# A minibinder against a bacterial glutathione peroxidase

Target sequence: MTSLETIPFQTMTGETRTLGDWPGQVRLVVNVASRCGLSPQYAKLEELQRRYADRGFTVLGFPSNQFFQELSSNDEIAEYCSATWGVTFPILDRVRVNGRRAHPLFTELKRSRDSAGLAGPVVWNFEKFLVLPSGEVRRFRPPVEPDDPAIVQAIEAGLAESGRADAAAGGSGASA

Starting binder: GYTETEKKYIELIKEEIELLKSKGIDPDKIKKAIDEQEEDRKILGLSAKEFRRLKKLFYYMIYNQ

Computed backbone of the complex, before any changes:
């Protein structure tokens, strides 16, 4: 498997990052959209961020207009996230998530299987990919809320498994 | 039969499609989004069975409105 840790993506300001910039952390990667009916999930994602950030966890939000529900510019997206939901987790540059022009990060993430054993295309906004420090990916489809016990338990398990002995090194790489 | 997760997916997509239609989103753009999901079968090496199940969920919402 190509290492997810080395696939480059951009911040909203054009800086290049990889998942490896959060080494040893549990990373919840989510394709997001401001005008989606699921956009209230932003608040629950922020709750996860505030609850777990000091323990080696981050949400990484990737805006996408794949389903025609995102704002047209990074400035509008950033303002919406901050003003409406008080988002503190990184919001990255806009990406496509499906098809030949999908961002390579999402092409690799889409190989992971959800709880029903299904890999495949991103099926709507707010699909969640929990990337554990081991490289294991746990996938949750859009209707699964960020505070769902399955997601929370997977986060807790990933934090415990990484061991807090490694958390200091893993926490030093977080920035976007 | 659909699982509970699949039923939630069906209802979510149905509402979102109606929202797109109410905003006047071109039906050809919706078809293009489906085509990009079809491309993923080849790109990801999915089995026909796996892909048909996902495709049926999405197509049901698009074409049985």
């Amino acid at each position: 498997m190509t290492s997810l840790e080395t696939i480059p993506f951009q911040t909203m300001t054009g800086e290049t990052r990889t998942l490896g910039d959060w080494p040893g952390q549990v990373r919840l990667v989510v394709n997001v959209a401001s005008r989606c009916g699921l956009s209230p999930q932003y608040a629950k994602l922020e709750e996860l961020q505030r609850r777990y950030a000091d323990r080696g966890f981050t949400v990484l939000g990737f805006p996408s207009n794949q389903f025609f529900q995102e704002l047209s510019s990074n400035d509008e997206i950033a303002e919406y996230c901050s003003a409406t939901w008080g988002v503190t987790f990184p919001i990255l540059d806009r990406v496509r998530v499906n098809g030949r022009r999908a961002h390579p990060l999402f092409t690799e993430l889409k190989r992971s299987r959800d709880s029903a054993g299904l890999a495949g295309p991103v099926v709507w906004n707010f699909e969640k990919f929990l990337v554990l420090p081991s490289g294991e990916v746990r996938r949750f489809r859009p209707p699964v809320e960020p505070d769902d016990p399955a997601i929370v338990q997977a986060i807790e398990a990933g934090l415990a498994e990484s061991g807090r002995a490694d958390a200091a090194a893993g926490g030093s790489g977080a920035s976007a | 039969g659909y699982t509970e997760t699949e039923k939630k997916y069906i209802e979510l997509i149905k509402e979102e499609i109606e929202l797109l239609k109410s905003k006047g989103i071109d039906p050809d753009k919706i078809k293009k989004a489906i085509d990009e999901q079809e491309e993923d079968r080849k790109i990801l090496g999915l089995s026909a069975k796996e892909f048909r199940r996902l495709k049926k969920l999405f197509y049901y919402m698009i074409y049985n409105q």

The site on this glutathione peroxidase consisted mostly of loops. It included the nonpolar stretch G120 to W124, the aromatic pair F67 and F68, and a basic region around R96, R100 and K110. The binder was a 65-residue chain with three helices.

All structures and effects were computed, and none was measured experimentally. Each variant was compared with the reference, the best design up to that point.

## I17E and D40G

With I17E and D40G, the binder was predicted to bind far more weakly. No reliable pose emerged. I17, in helix 1, had made no steady target contact. D40, in helix 2, had formed a salt bridge with target K110, hydrogen-bonded to the G99 backbone and packed against P121. Glycine offers none of that side-chain chemistry and destabilizes helices, although I17E may also have contributed.

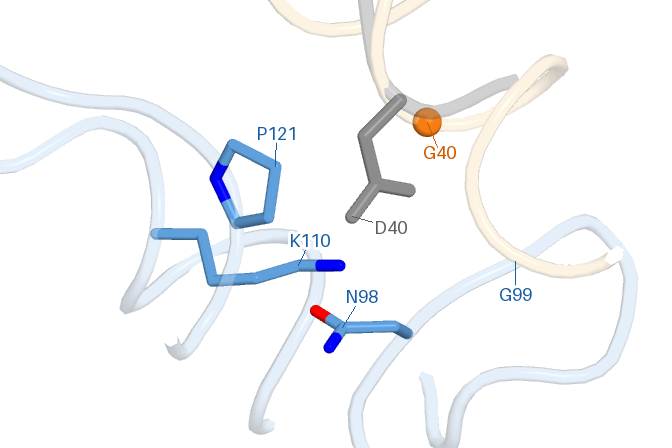
D40G near target G99, K110 and P121, with the old side chain gray, the new one orange and target residues blue. Dashes in these pictures mark polar contacts in a single prediction; a bond that most other predictions lack is treated as absent in the text.

## D40L and I43D

Combining D40L and I43D in helix 2 gave a large predicted loss. Again the binder could not be placed with confidence. Leucine could not replace the salt bridge to target K110, while aspartate put a charge where I43 had rested on target G99. Either edit could have been responsible.

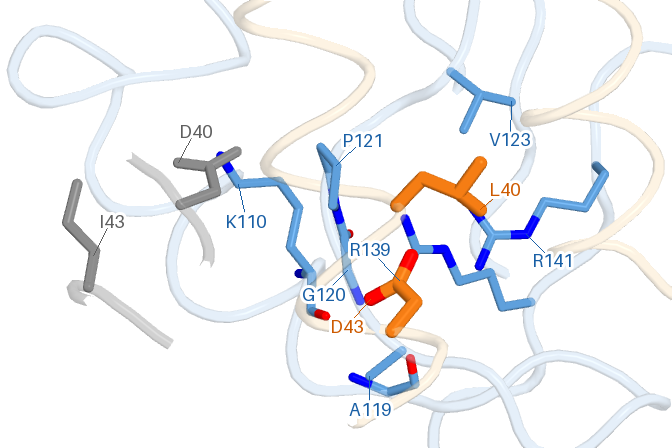
D40L and I43D overlaid on the earlier pose, near target K110, G120 and P121.

## A48T

A48T, in helix 3, was expected to make a stronger binder and became the reference. Neither alanine nor threonine touched the target steadily. Elsewhere, binder D40 gained packing on target K110 and binder R41 on P121, while contacts with target R100 and L118 were lost. These shifts did not clearly explain the gain.

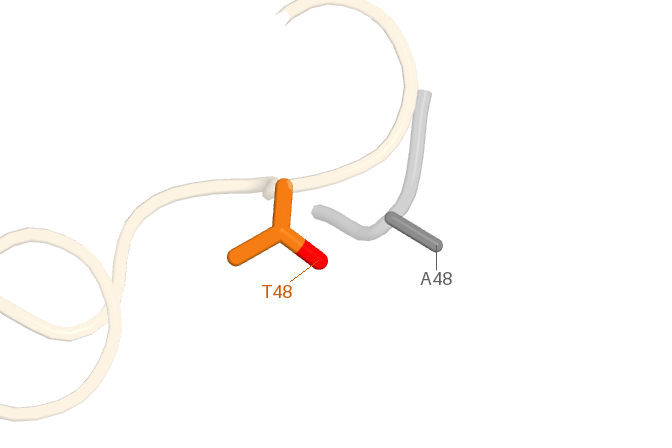
A48T, with the old binder overlaid on the new pose and no target residue close enough to show.

## Q37M and M61F

The variant carrying Q37M and M61F was predicted to bind more tightly, and both edits were kept. In helix 2, Q37 had packed on target P121 and hydrogen-bonded to the backbone of V122 and V123. Methionine gave up those bonds and packed on both P121 and V123, a plausible fit for a flexible nonpolar side chain. Position 61, in helix 3, had no steady contact before or after, but the credit could not be divided between the edits.

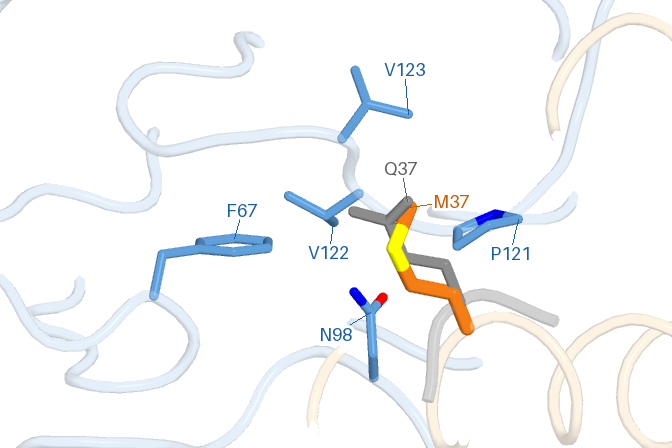
Q37M beside target F67, P121, V122 and V123.

## I43F and L44W

I43F with L44W, both in helix 2, was expected to give a weaker binder. I43 had packed on target R100, and L44 on K110, R111 and G120. In a shifted pose, F43 took over the former partners of L44, while W44 hydrogen-bonded to the target's A119 backbone and packed on G120 and P121. Binder Y9 lost target V123 and P143, and binder L12 lost L38. The two large rings may have been too bulky for the original arrangement.

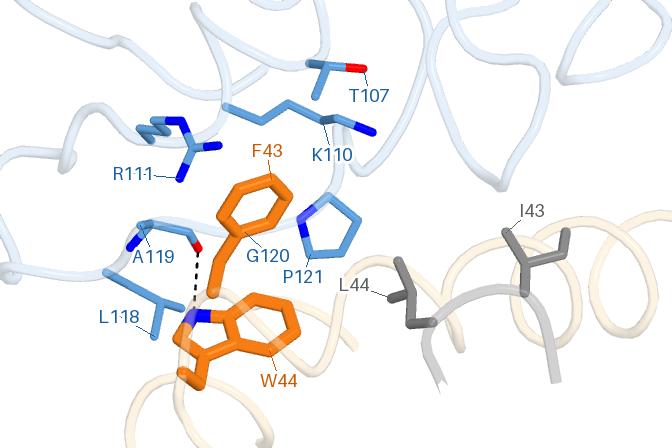
I43F and L44W near target K110, R111, A119 and P121, with the old binder overlaid on the new pose.

## L54A

Predicted binding was essentially unchanged by L54A in helix 3, so the reference stayed. Leucine had packed on target V123, whereas alanine made no steady contact. Binder F58 moved from target W124 to P121, and binder F61 picked up W124, which may have compensated.

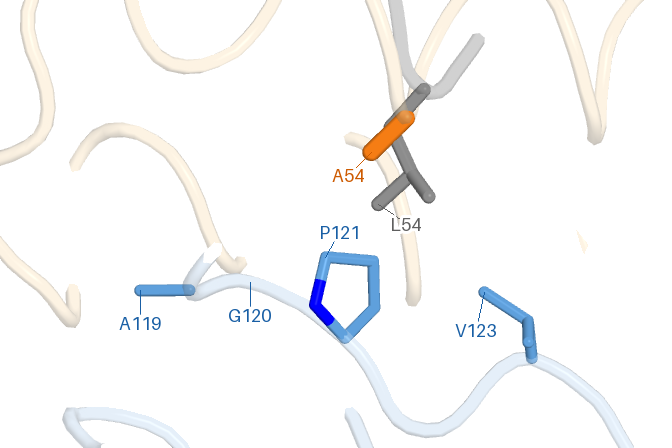
L54A near target G120, P121 and V123.

## D40S

D40S alone was predicted to bind much more weakly. The complex had no dependable pose. Aspartate had touched target N98 and P121, bonded to the G99 backbone and paired with K110. Serine is polar but shorter and uncharged. This single edit showed that the model depended on D40, probably for its charge and reach, in keeping with the glycine and leucine variants.

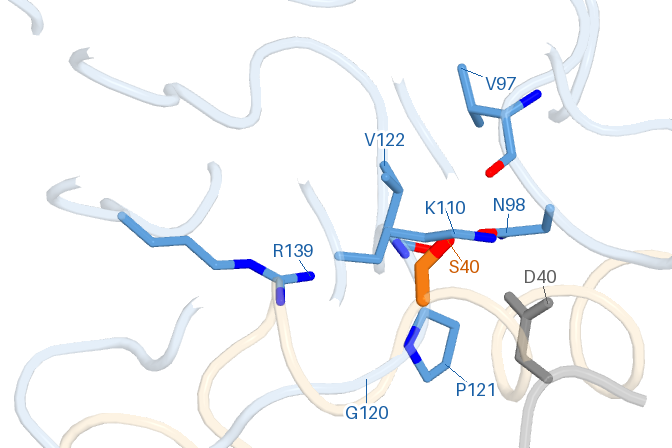
D40S overlaid on the earlier pose, near target N98, K110 and P121.

## L44E

L44E brought neither a predicted gain nor a loss and was not kept. The pose shifted, and glutamate exchanged leucine's packing on target K110, R111 and G120 for a salt bridge with R113, packing on L118 and A119, and a hydrogen bond to the A119 backbone. Helix 1 lost its contacts with target L38, V123 and P143 but reached A116 and L118. One set of interactions apparently balanced the other.

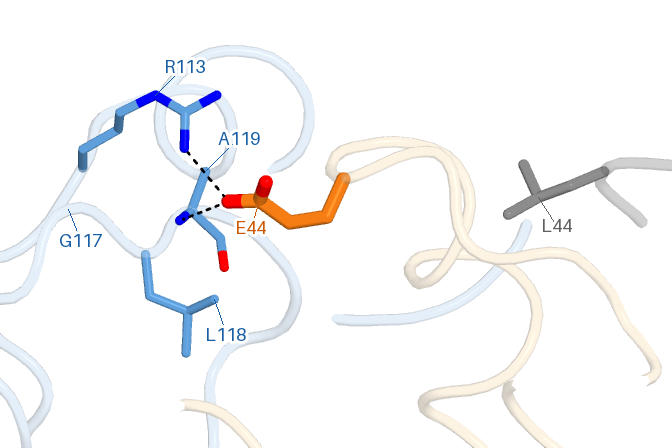
L44E near target R113, L118 and A119, with the old binder overlaid on the new pose.

## L19T

The L19T variant was expected to bind about as well as the reference, which was retained. L19, in helix 1, had only grazed target R35 and Q69, and threonine made no steady contact. There was probably little to lose at this peripheral position.

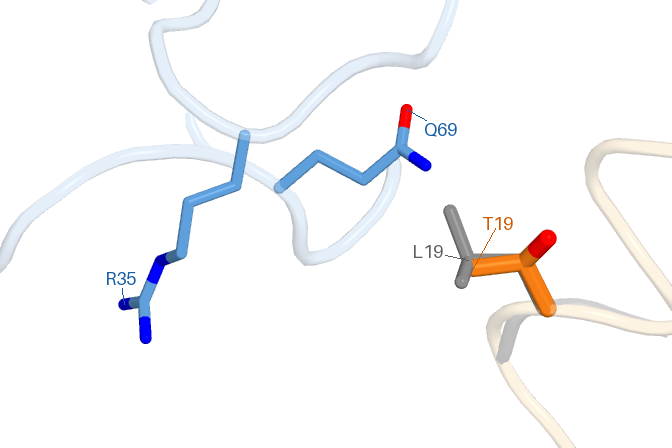
L19T near target R35 and Q69.

## E16D and E39Q

Together, E16D and E39Q produced a predicted loss. E16, in helix 1, had hydrogen-bonded to target Q69, W124 and the G37 backbone, and had packed on W124. In the shifted pose, aspartate only packed on V123, suggesting that it was too short to maintain that network. In helix 2, position 39 moved from target R100 to G99 and lost its charge, which may also have mattered.

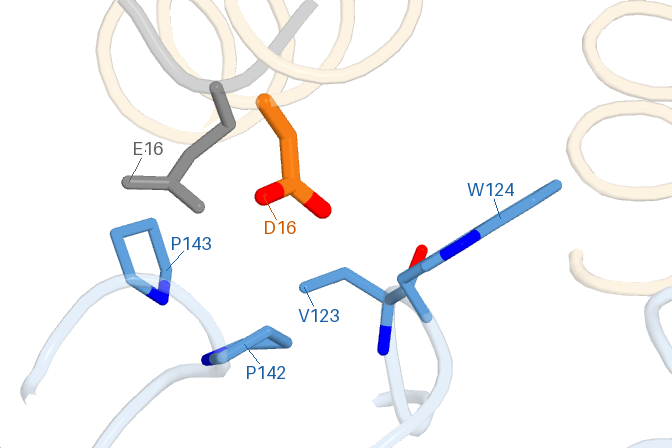
E16D near target V123, W124 and P143, with the old binder overlaid on the new pose.

## I25W and E39F

I25W paired with E39F was expected to be a far weaker binder. Its placement on the target was uncertain. I25, in the loop after helix 1, had packed on target F68, and E39 had lain against R100. Tryptophan may have crowded F68, or phenylalanine may have been a poorer partner than glutamate for the arginine.

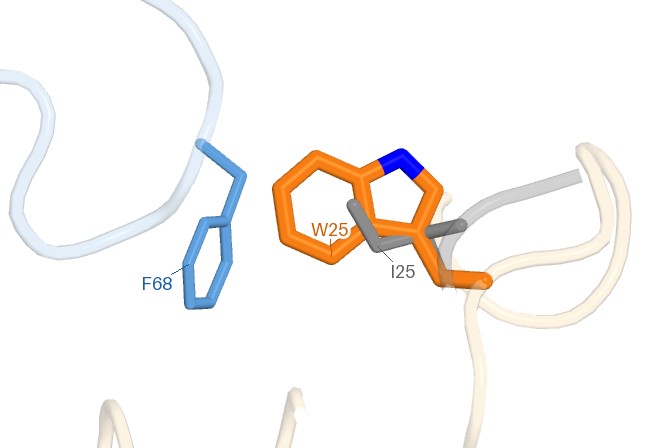
I25W overlaid on the earlier pose, beside target F68.

## R53D

R53D, a charge reversal in helix 3, was predicted to bind more weakly. Neither residue contacted the target steadily. The pose nevertheless shifted, bringing binder K32 close to the like charge of target R96 and removing helix 1 contacts with L38, V123 and P143. Any effect of the edit seemed indirect.

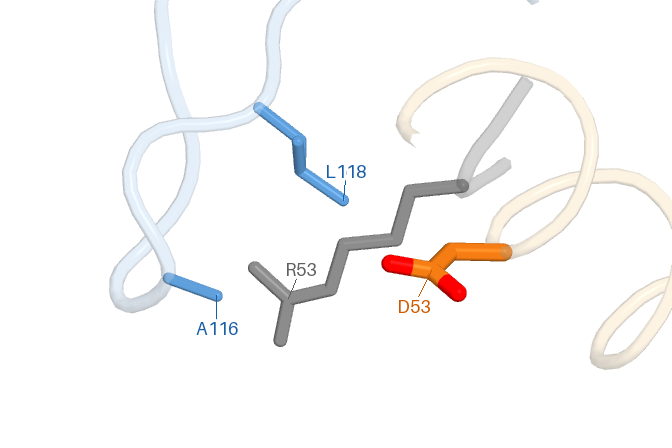
R53D near target A116 and L118.

## E36Q

A large predicted loss followed E36Q in helix 2. No trustworthy pose remained. Glutamate had formed salt bridges with target R96 and R101, hydrogen-bonded to Q66 and packed on N98. Glutamine has nearly the same shape and can still form hydrogen bonds, so the missing negative charge was the likely cause.

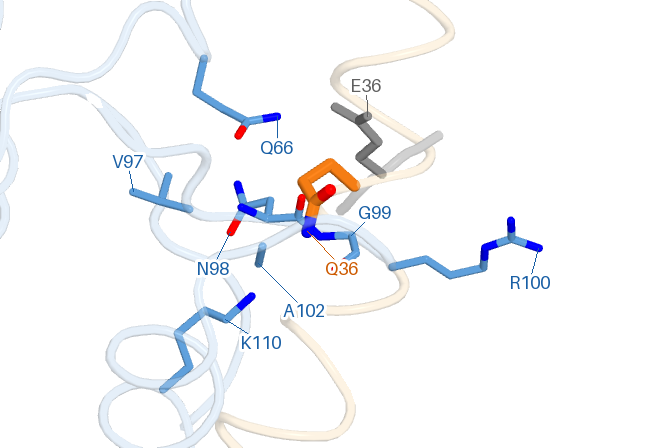
E36Q overlaid on the earlier pose, near target Q66, N98 and R100.

## E50T

With E50T in helix 3, the binder was predicted to bind more tightly, and this variant became the reference. Glutamate had only brushed target L118, and threonine had no steady partner. Binder L54 also lost its packing on target V123, so the contacts did not account for the gain.

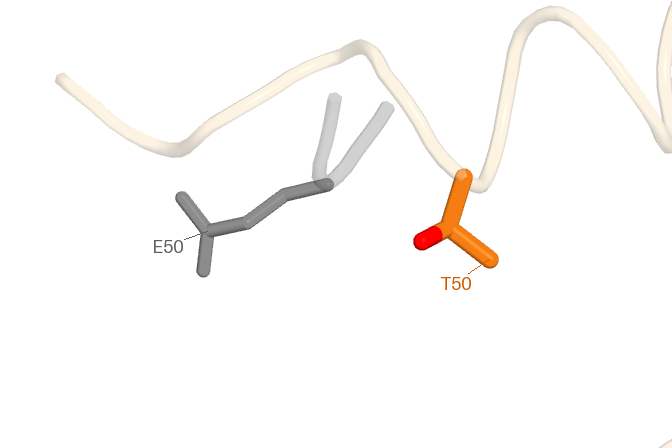
E50T, with the old binder overlaid on the new pose and no target residue close enough to show.

## R41H

R41H gave a predicted gain and was carried forward. In helix 2, arginine had made only glancing contact with target P121, whereas histidine packed against it. A flat ring can sit well on proline, and removing a positive charge near this basic region may also have helped.

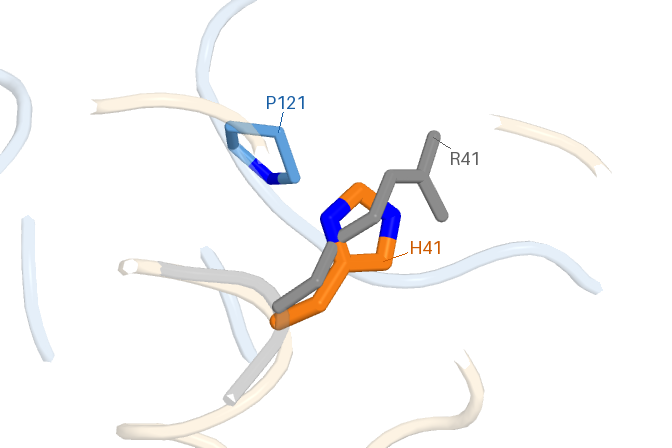
R41H beside target P121.

## E36D and E39D

The variant with E36D and E39D was expected to be a much weaker binder. D36 kept the hydrogen bond to target Q66 and the salt bridge with R96, and added packing on N98. D39 lost the salt bridge that E39 had made with target R100. Preserving both charges was therefore not enough. The contacts pointed to insufficient reach at position 39, although neither edit was tested alone.

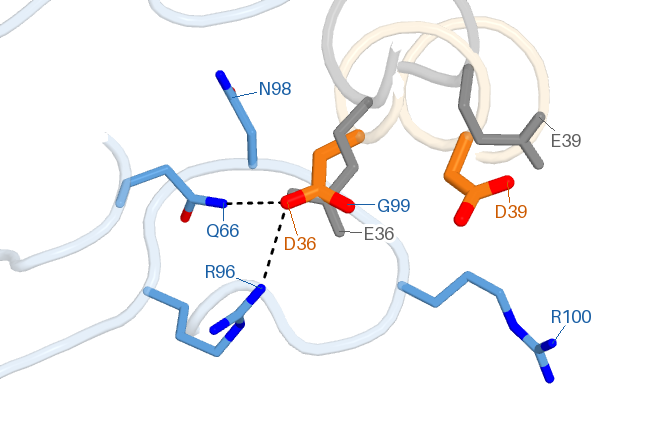
E36D and E39D near target Q66, R96 and R100.

## L57F

L57F, in helix 3, was predicted to bind more weakly and was dropped. Neither side chain made a steady target contact. Despite some new packing elsewhere, binder L12 lost target L38, I13 lost W124, and E16 lost its bond to the G37 backbone. The larger ring may have disturbed helix 1 from within the binder.

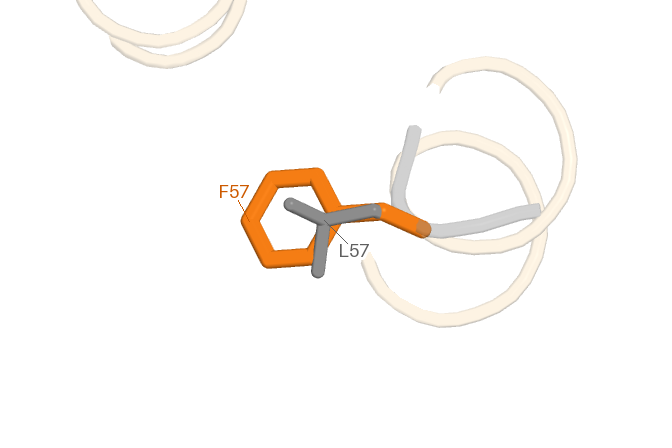
L57F, with the old binder overlaid on the new pose and no target residue close enough to show.

## The final design

The best design was the R41H variant, which also carried Q37M, A48T, E50T and M61F. It was predicted to bind far more tightly than the starting binder, with a confidently modelled interface.

Final binder: GYTETEKKYIELIKEEIELLKSKGIDPDKIKKAIDEMEEDHKILGLSTKTFRRLKKLFYYFIYNQ

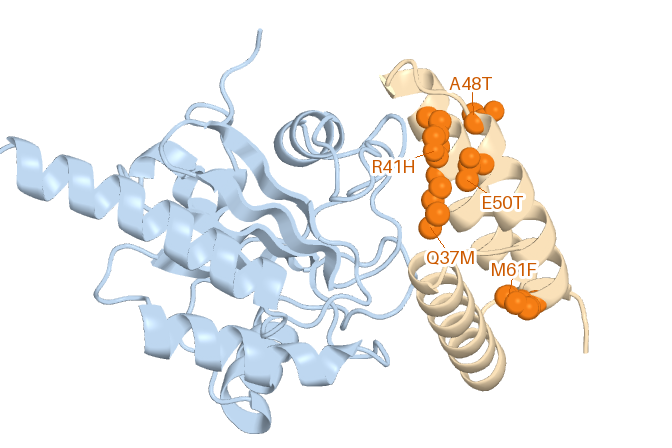
The final complex, with the target pale blue, the binder pale orange and the side chains that differ from the start as orange spheres.

## What the target wants from a binder

The predictions favored acidic side chains on binder helix 2 facing the target's basic region: E36 with R96, E39 with R100 and D40 with K110. Single edits supported E36 and D40 most clearly, while the evidence for E39 came from paired edits.

Beside these charges, the favored design covered the target's P121 to W124 stretch with binder M37 and placed H41 against P121. In helix 1, binder Y9, L12, I13 and L20 packed on target V123, L38, P143, W124 and F68, while E16 reached Q69 and the G37 backbone. Threonines at binder positions 48 and 50 were favored without steady contacts, and positions 19, 44 and 54 each tolerated a substitution.

The predictions argued against neutralizing binder E36 or D40, reversing the charge of R53 or placing phenylalanine at 57. With less certainty, because the edits came in pairs, they also disfavored shortening the interface glutamates and introducing large aromatics at 25, 39, 43 and 44.